# Minibinder substitutions against a Nocardioides DUF1905 protein

The target was a DUF1905 domain-containing protein from Nocardioides.

Target sequence: MESAAAGGEPDGGGTWEFEAEPWPYETGSWVFVTLPEDVDEEVRLLSGPRRGFGSVRVEVSCGSSTWSTSVFPSADGFVLPLKAAVRRAELLEVGSPARFTLRLL

Starting binder: GEEDEDELTEDEEILFDVALLLRKYENGDREEAIKMYKENYSEEDQKKFKKVVRKMLKGGKYSDLEEVFPGALEILEELLEELE

Predicted complex (target, then binder):
């Protein structure tokens, strides 16, 4: 309880705000953000049932958009895919940090 | 909406799971990979998983997997036989 709350308290039982830069997945059309290390660790500790091979269902907000999706494990931590509709609506661009709110479902 | 454009489609979510499964399977933990698949997927989700894998084997638009994981299609064939 104590260490995770220093600077920002979890809201609503597993909610985090963070800033991250979208990055493209190799030569494919997918764009992701990587959860910061502290958020990634707390998601691992607090998440409920996993789907598939370790994905976690989340609700994400960015700007005026709120949607449900999954975050997926990777070598660098959980990654959050950003579909083209959200990127267009919120003007998300590769290399430009954006602010996200993530809530465990 | 009926098809939420902001959410991953079922096929897209399964694509990422296939990649994770293949890494586990190739690392020599085949029995554990199959166990995780059966434990983590409902019967409905298993059907959807196999459908996506079959689309990959037919050379659909998921060919990006071969760039990330060379030899993935051959391993997928072995995997699908074990899941059947």
């Amino acid at each position: 309880m104590e260490s995770a709350a220093a600077g920002g308290e979890p809201d609503g039982g597993g909610t985090w705000e963070f800033e991250a830069e979208p990055w493209p997945y190799e030569t494919g059309s997918w764009v992701f953000v990587t959860l910061p290390e502290d958020v990634d660790e707390e998601v691992r500790l607090l998440s409920g049932p996993r789907r598939g091979f370790g994905s976690v269902r989340v609700e994400v907000s960015c700007g005026s958009s709120t949607w449900s999706t999954s975050v997926f494990p990777s070598a660098d931590g959980f990654v959050l895919p950003l579909k083209a509709a959200v990127r267009r609506a919120e003007l998300l661009e590769v290399g430009s940090p954006a602010r996200f709110t993530l809530r465990l479902l | 909406g009926e098809e939420d454009e902001d959410e991953l489609t079922e096929d897209e979510e399964i694509l990422f799971d296939v990649a994770l499964l293949l890494r586990k399977y190739e690392n020599g933990d085949r029995e554990e990979a199959i166990k995780m698949y059966k434990e983590n997927y409902s019967e409905e989700d298993q059907k959807k998983f196999k459908k996506v894998v079959r689309k990959m084997l037919k050379g659909g638009k998921y060919s990006d997997l071969e760039e990330v994981f060379p030899g993935a299609l051959e391993i997928l064939e072995e995997l699908l036989e074990e899941l059947e």

All structures and changes in binding described here were predicted by computation, not measured.

## Candidate 1: E7L and E67M

The binder's Glu7, in a loop, became leucine, and Glu67, in helix 4, became methionine. The starting design, the first incumbent, had no reliable placement on the target, so neither had known partners. Predicted engagement of the target waned. The variant's placement was also uncertain, leaving no structural explanation, and both substitutions were dropped.

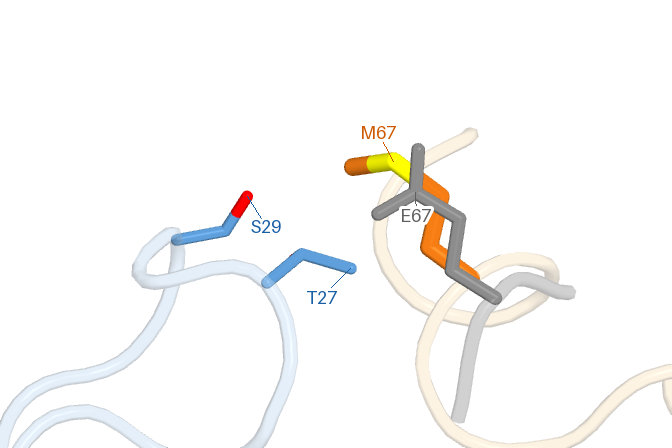
E67M near target Thr27 and Ser29, with the old binder laid onto the new pose; the old side chain is gray, the new one orange and target residues blue. These views use one predicted model apiece and draw its polar contacts as dashes; the text follows the consensus of the predictions, so the two can differ.

## Candidate 2: M36I and Y41L

Binder Met36 in helix 2 and Tyr41 in a loop, neither with assignable contacts, became aliphatic. Benchmarked against the incumbent, the variant ranked lower for predicted binding. No dependable pose emerged to show why, and the incumbent stayed.

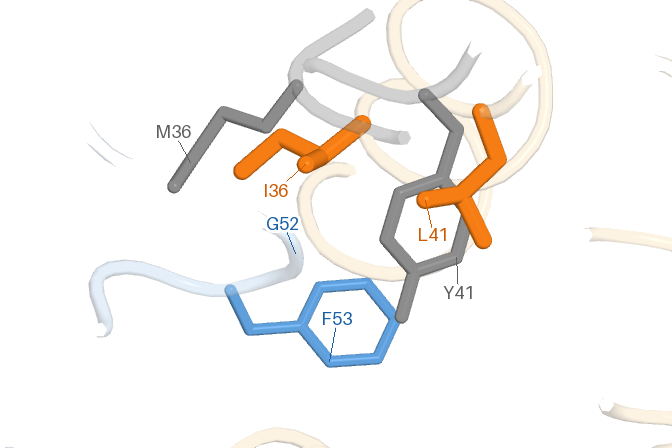
Y41L and M36I, with target Gly52 and Phe53.

## Candidate 3: D6Y and L21V

Binder loop residue Asp6 became aromatic, and Leu21 in helix 1 was shortened. Their original partners were unknown. The pair was predicted to leave a poorer binder than the incumbent. With the complex still unresolved, neither substitution could be singled out, and neither was kept.

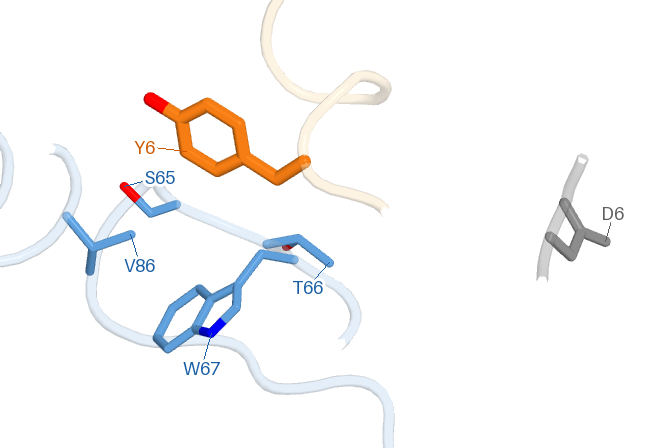
D6Y near target Ser65, Trp67 and Val86, with the old binder laid onto the new pose.

## Candidate 4: E13L and D45N

These substitutions removed negative charges from binder helices 1 and 3, at positions without established contacts. The predicted outcome was a loss of affinity. The docking remained too uncertain to interpret, and the pair was discarded.

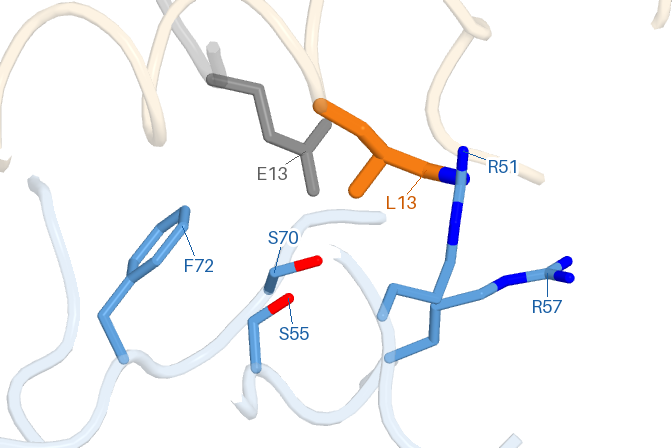
E13L, with target Arg51, Arg57, Ser70 and Phe72.

## Candidate 5: E5W and E13Y

Aromatic rings replaced binder Glu5, in a loop, and Glu13, in helix 1, neither yet located against the target. The modelled complex was likely looser than the incumbent's. Again no trustworthy pose offered a reason, and the starting design remained.

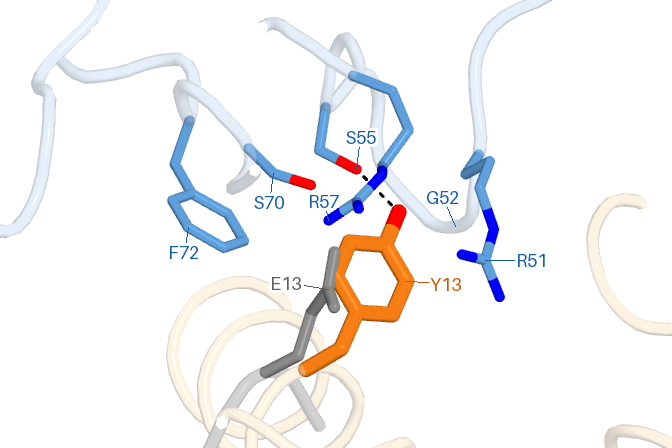
E13Y, with target Arg51, Arg57, Ser70 and Phe72.

## Candidate 6: F16V and E26R

In binder helix 1, Phe16 shrank to valine and the charge at position 26 was reversed. Neither original residue had identifiable partners. Against the target, the pair made for a better predicted binder and became the incumbent.

A credible pose now appeared, with Val16 against target Phe32 and Phe72 and Arg26 lacking a persistent partner. A compact hydrophobe may have let the helix settle onto these rings, although the substitutions were never tested separately.

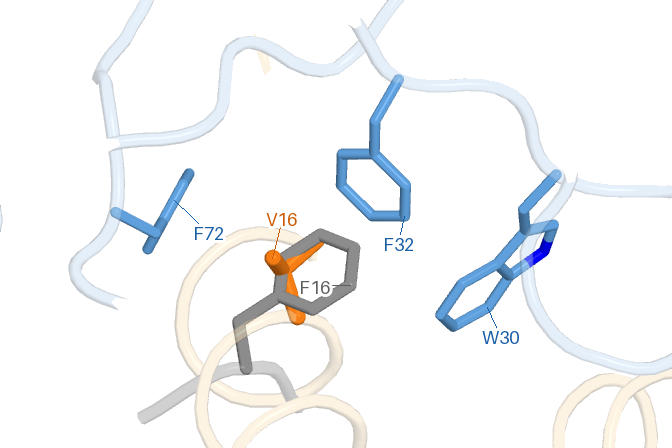
F16V, with target Trp30, Phe32 and Phe72.

## Candidate 7: V68M

Binder Val68, in helix 4, lay against target Tyr25, Ser29 and Trp30, with backbone hydrogen bonding to Thr27. With methionine there, predicted engagement persisted essentially unchanged.

Met68 kept Trp30 and some bonding to Thr27 but left Tyr25 and Ser29, while binder Pro70 lost Thr27. The site apparently tolerated a longer hydrophobe without rewarding it. Valine stayed.

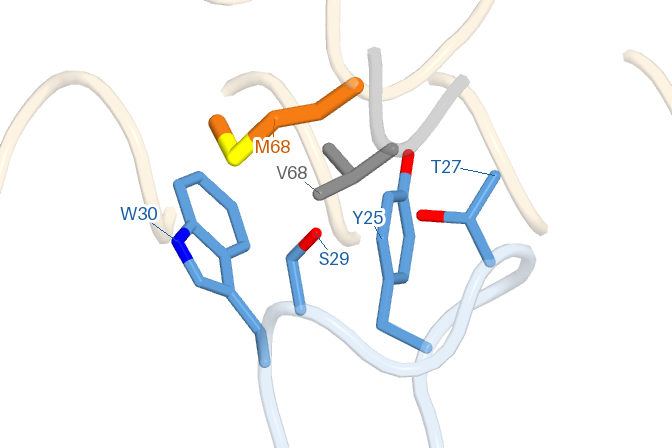
V68M, with target Tyr25, Thr27, Ser29 and Trp30.

## Candidate 8: D4N and D6F

In the binder's N-terminal loop, Asp4 had no lasting target contact and Asp6 rested on target Trp67. The variant ranked higher than the incumbent for predicted binding, and both substitutions were carried forward.

Asn4 remained free, while Phe6 spread across target Ser65, Trp67, Ala85 and Val86. Binder Leu8 gained target Pro81, though Glu7 lost its salt bridge to target Arg57. A ring plausibly suited this largely nonpolar patch better than a carboxylate. It was no guarantee, since tyrosine here, paired with L21V, had not helped the starting design.

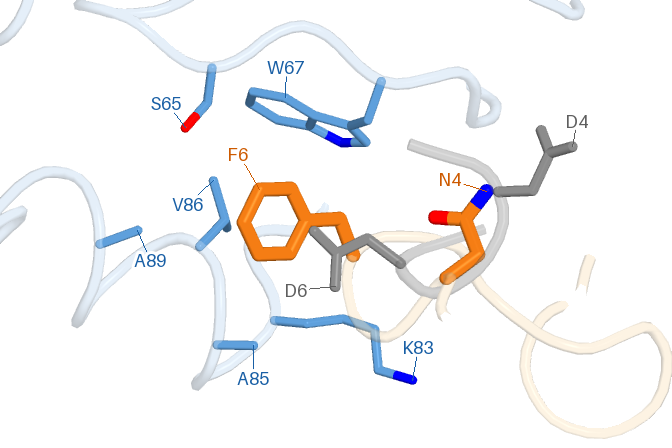
D6F and D4N, with target Ser65, Trp67, Ala85 and Val86.

## Candidate 9: F6L, L20V and F69L

Three binder hydrophobes were reduced. Phe6 covered the target's Trp67 patch, Leu20 in helix 1 met target Phe72 and Val79, and loop residue Phe69 met target Tyr25 and Glu26. The set was predicted to leave a far poorer binder and was rejected.

Leu6 lost Ser65, Val20 exchanged its partners for target Phe53, and Leu69 disengaged. Binder Val16 also left target Phe32, and Ala19 lost its hydrogen bond to Tyr25. Despite some new contacts with target Trp30, thinning several hydrophobic anchors together probably unseated the interface.

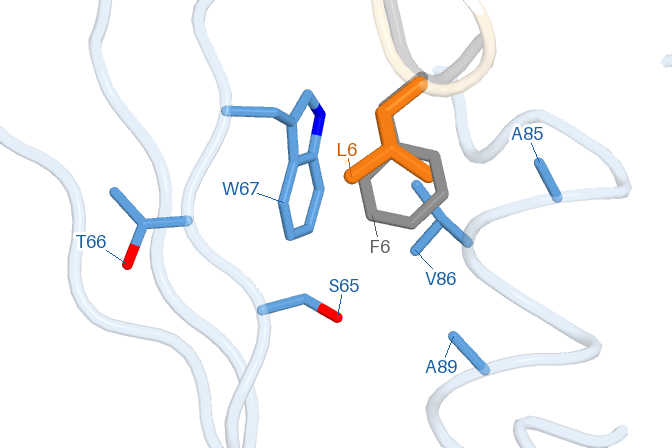
F6L, with target Ser65, Trp67, Ala85 and Val86.

## Candidate 10: E13K and Y41F

Binder Glu13 hydrogen-bonded to target Ser70 and leaned on Phe72, while binder Tyr41 contacted target Phe53. For this pair, the prediction was a loss of affinity, so the incumbent stood.

Lys13 retained Phe72 but not the hydrogen bond, and Phe41 touched target Gly52 as well as Phe53. An acid probably suited position 13 because target Arg57 was nearby. That would fit the earlier leucine and tyrosine variants, though each also carried another substitution.

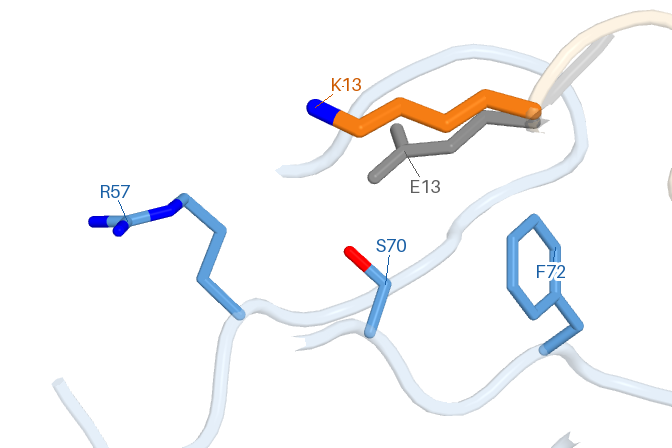
E13K, with target Arg57, Ser70 and Phe72.

## Candidate 11: D17A

Binder Asp17, in helix 1, sat against target Phe53 and Phe72 and hydrogen-bonded to the Phe53 backbone. With alanine, the modelled complex was likely tighter, and this candidate became the incumbent.

Ala17 kept only Phe53. Elsewhere, binder Asp45 bonded to the Phe53 backbone, Val16 reached target Pro81 and Leu65 reached target Trp30, while Pro70 left Thr27. Burying a carboxylate between aromatic rings had probably cost more than its hydrogen bond repaid.

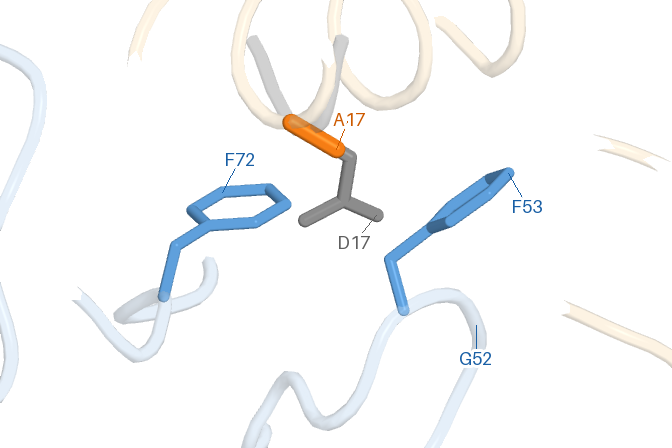
D17A, with target Gly52, Phe53 and Phe72.

## Candidate 12: E5P and D45G

Binder Glu5 only grazed target Lys83 and Ala85. Binder Asp45, in helix 3, contacted target Gly52 and Phe53 and bonded to the latter's backbone. The pair made for an essentially unchanged binder in the prediction and was not adopted.

Pro5 rested on Ala85, and Gly45 nearly lost contact. Binder Glu13 gained a salt bridge to target Arg57 and Ser42 a backbone bond to Gly52, but the new contacts of Val16 and Leu65 disappeared. Gains and losses may have cancelled.

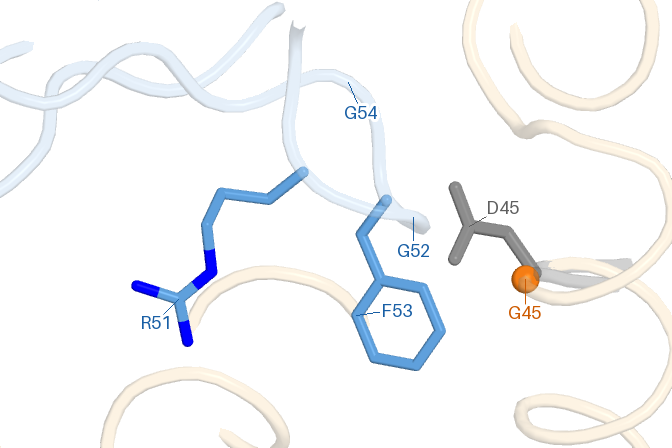
D45G, with target Arg51, Gly52, Phe53 and Gly54.

## Candidate 13: E3D and E7R

In the binder's N-terminal loop, Glu3 brushed target Thr66, while Glu7 touched target Ser68 and made a backbone hydrogen bond with Lys83. Predicted engagement held roughly steady, and the incumbent was retained.

Asp3 had no stable partner. Arg7 kept the Lys83 bond but left Ser68 and approached the like charge of target Arg57. The backbone interaction may have mattered more here than the side chain.

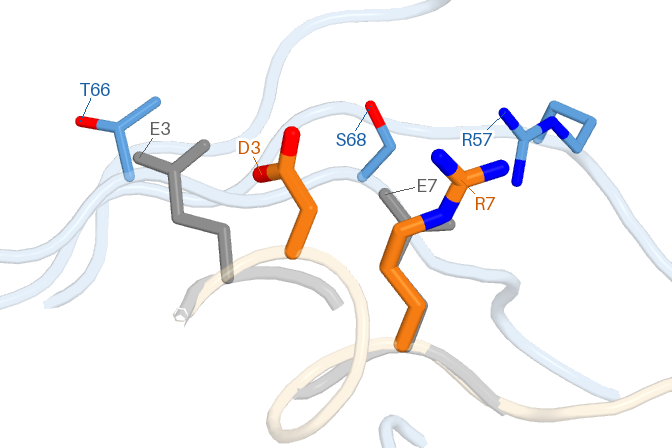
E7R and E3D, with target Arg57, Thr66 and Ser68.

## Candidate 14: N40I and D45Q

Binder Asn40, in helix 2, touched target Pro73 and shared a backbone hydrogen bond with Gly54. Binder Asp45 held target Gly52 and Phe53. Benchmarked against the incumbent, the variant ranked lower for predicted binding and was set aside.

Ile40 kept Pro73 but lost the Gly54 bond, while Gln45 moved its hydrogen bond to the Gly52 backbone. A beta-branched residue at position 40 may have disturbed the backbone pairing, though Gln45 could also have contributed.

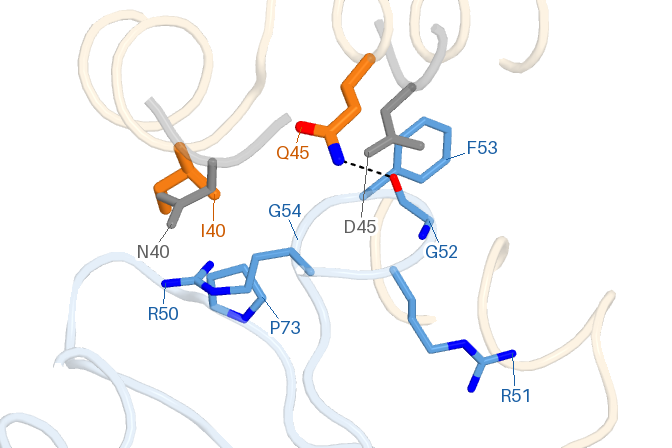
D45Q and N40I, with target Gly52, Phe53, Gly54 and Pro73.

## Candidate 15: E39N

Binder Glu39, in helix 2, had no sustained contact with the target. Asparagine was predicted to leave binding about the same. It found no partner either, consistent with a position outside the interface, and Glu39 stayed.

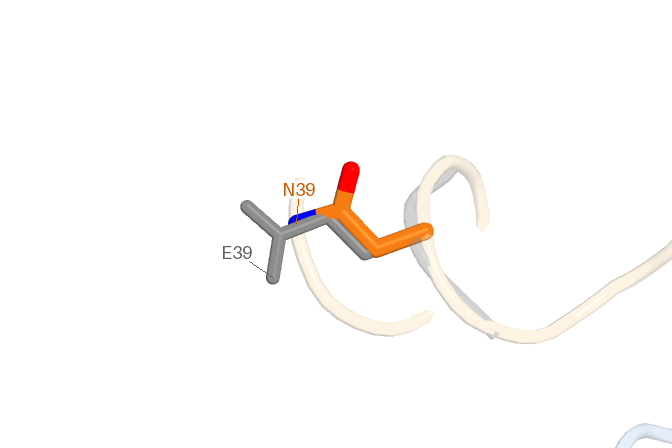
E39N, with no target residue close enough to be drawn.

## Candidate 16: A19G, I34V and D45G

Binder Ala19, in helix 1, touched target Tyr25 and Trp30, with a backbone hydrogen bond to Tyr25. Ile34, in helix 2, had no target partner, and Asp45 held target Gly52 and Phe53. The predicted outcome was a gain of affinity, and all three substitutions entered the incumbent.

Gly19 kept only the hydrogen bond, Val34 remained free, and Gly45 made marginal contact. Binder Glu13 bridged to target Arg57, Val16 traded Pro81 for Trp30, and Ala17 reached Phe72, while Phe49 left Phe53. Removing bulk may have reseated helix 1. D45G had brought no gain alongside E5P, so it could not be credited alone.

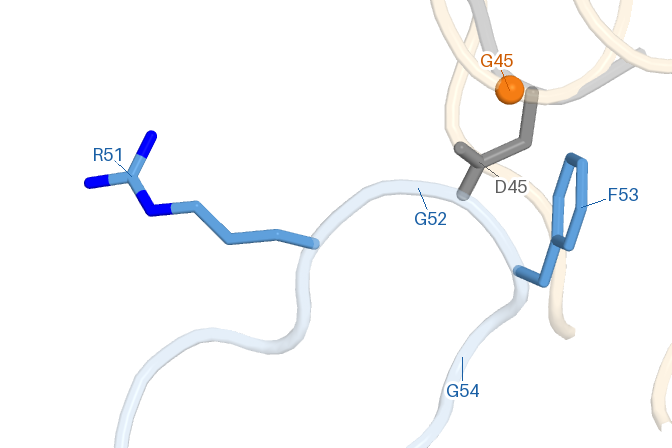
D45G, with target Arg51, Gly52, Phe53 and Gly54.

## Candidate 17: Y41W, E67D and F69M

Binder Tyr41 lay against target Phe53, Glu67 skimmed target Thr27, and Phe69 contacted target Tyr25 and Glu26. The modelled complex was likely looser than the incumbent's, and the set was dropped.

All three new residues kept those partners, and Trp41 added a hydrogen bond to the Phe53 backbone. The contacts did not explain the decline.

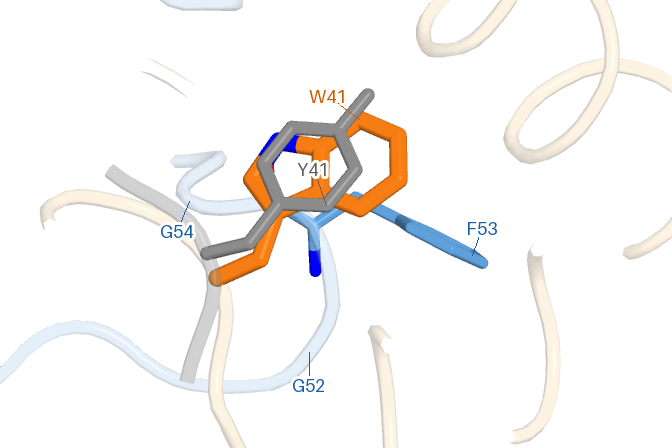
Y41W, with target Gly52, Phe53 and Gly54.

## Candidate 18: K24I and M36F

Binder Lys24, in helix 1, touched target Ala75, and Met36, in helix 2, touched target Ser74. The pair made for a better predicted binder and became the incumbent.

Ile24 kept Ala75, while Phe36 covered Pro73 as well as Ser74. A hydrophobe beside alanine and a ring against proline were both plausible improvements, but their contributions were not separated.

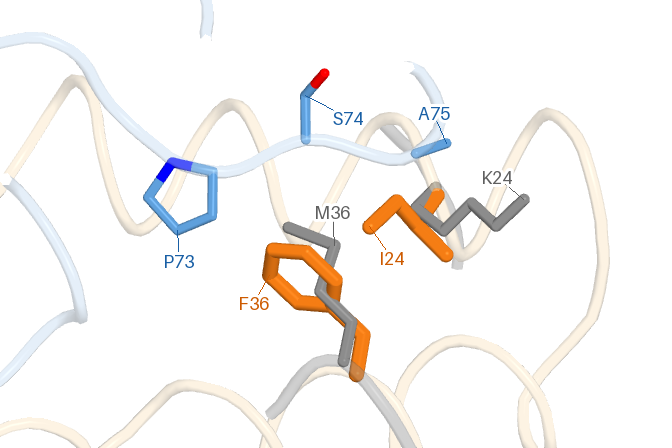
M36F and K24I, with target Pro73, Ser74 and Ala75.

## Candidate 19: K58A and G71P

Neither binder Lys58, in helix 3, nor Gly71, in a loop, made steady contact with the target. Predicted engagement waned, and the incumbent stood.

The replacements also lacked partners. However, binder Leu15 lost target Trp30, Ala17 lost Phe72 and Leu20 lost Phe32, while Leu8 and Glu12 moved onto Trp30. The effect was presumably indirect, perhaps from proline constraining the loop and shifting the pose.

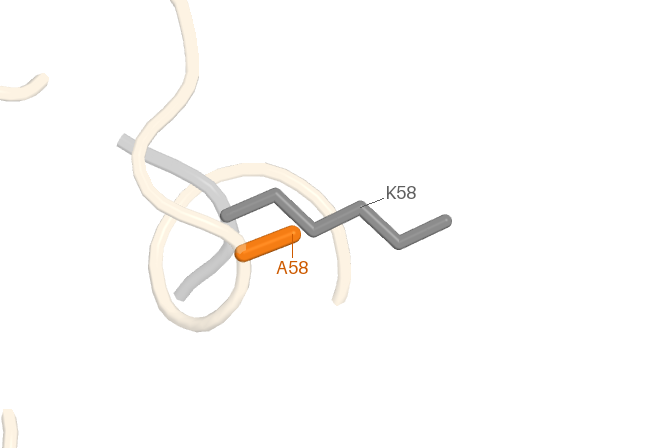
K58A, with no target residue close enough to be drawn.

## The resulting design

Candidate 18 was the best overall, with a confidently modelled interface and far better predicted binding than the start. It carried D4N, D6F, F16V, D17A, A19G, K24I, E26R, I34V, M36F and D45G.

Final binder: GEENEFELTEDEEILVAVGLLLRIYRNGDREEAVKFYKENYSEEGQKKFKKVVRKMLKGGKYSDLEEVFPGALEILEELLEELE

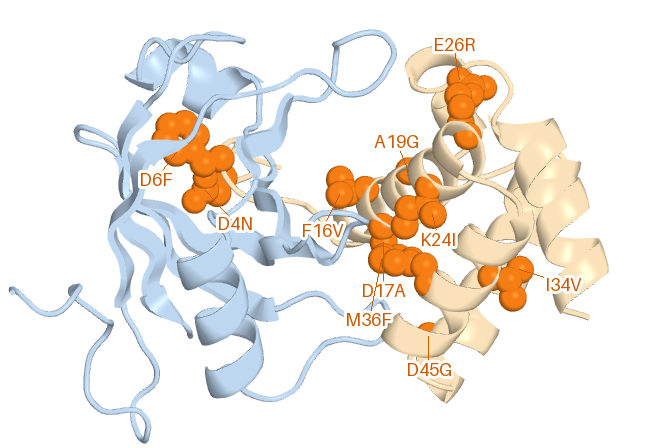
The final complex, with the target pale blue, the binder pale orange and side chains that differ from the start as orange spheres.

## What the target wanted

The predictions favored a hydrophobic face on binder helix 1, with compact Val16 and Ala17 and the larger Leu20 fitted among target Phe32, Phe53, Phe72 and Val79. Gly19 hydrogen-bonded to target Tyr25. Around this core, binder Phe6 covered the target's Trp67 patch, Ile24 and Phe36 covered Pro73 through Ala75, and Tyr41 met Phe53. Binder Leu15, Leu65, Val68 and Phe69 surrounded target Tyr25 and Trp30.

Polar contacts completed the modelled interface. Binder Glu13 paired with target Arg51 and Arg57, Glu12 with target Lys83, and Arg26 with target Glu26. Binder Asn40 and Ser42 made backbone bonds to target Gly54 and Gly52.

The predictions argued against a carboxylate at binder position 17. More tentatively, because those substitutions came in groups, they disfavored losing the acid at 13, shrinking Phe6, Leu20 and Phe69 together, replacing Asn40 or Tyr41, and placing proline at 71.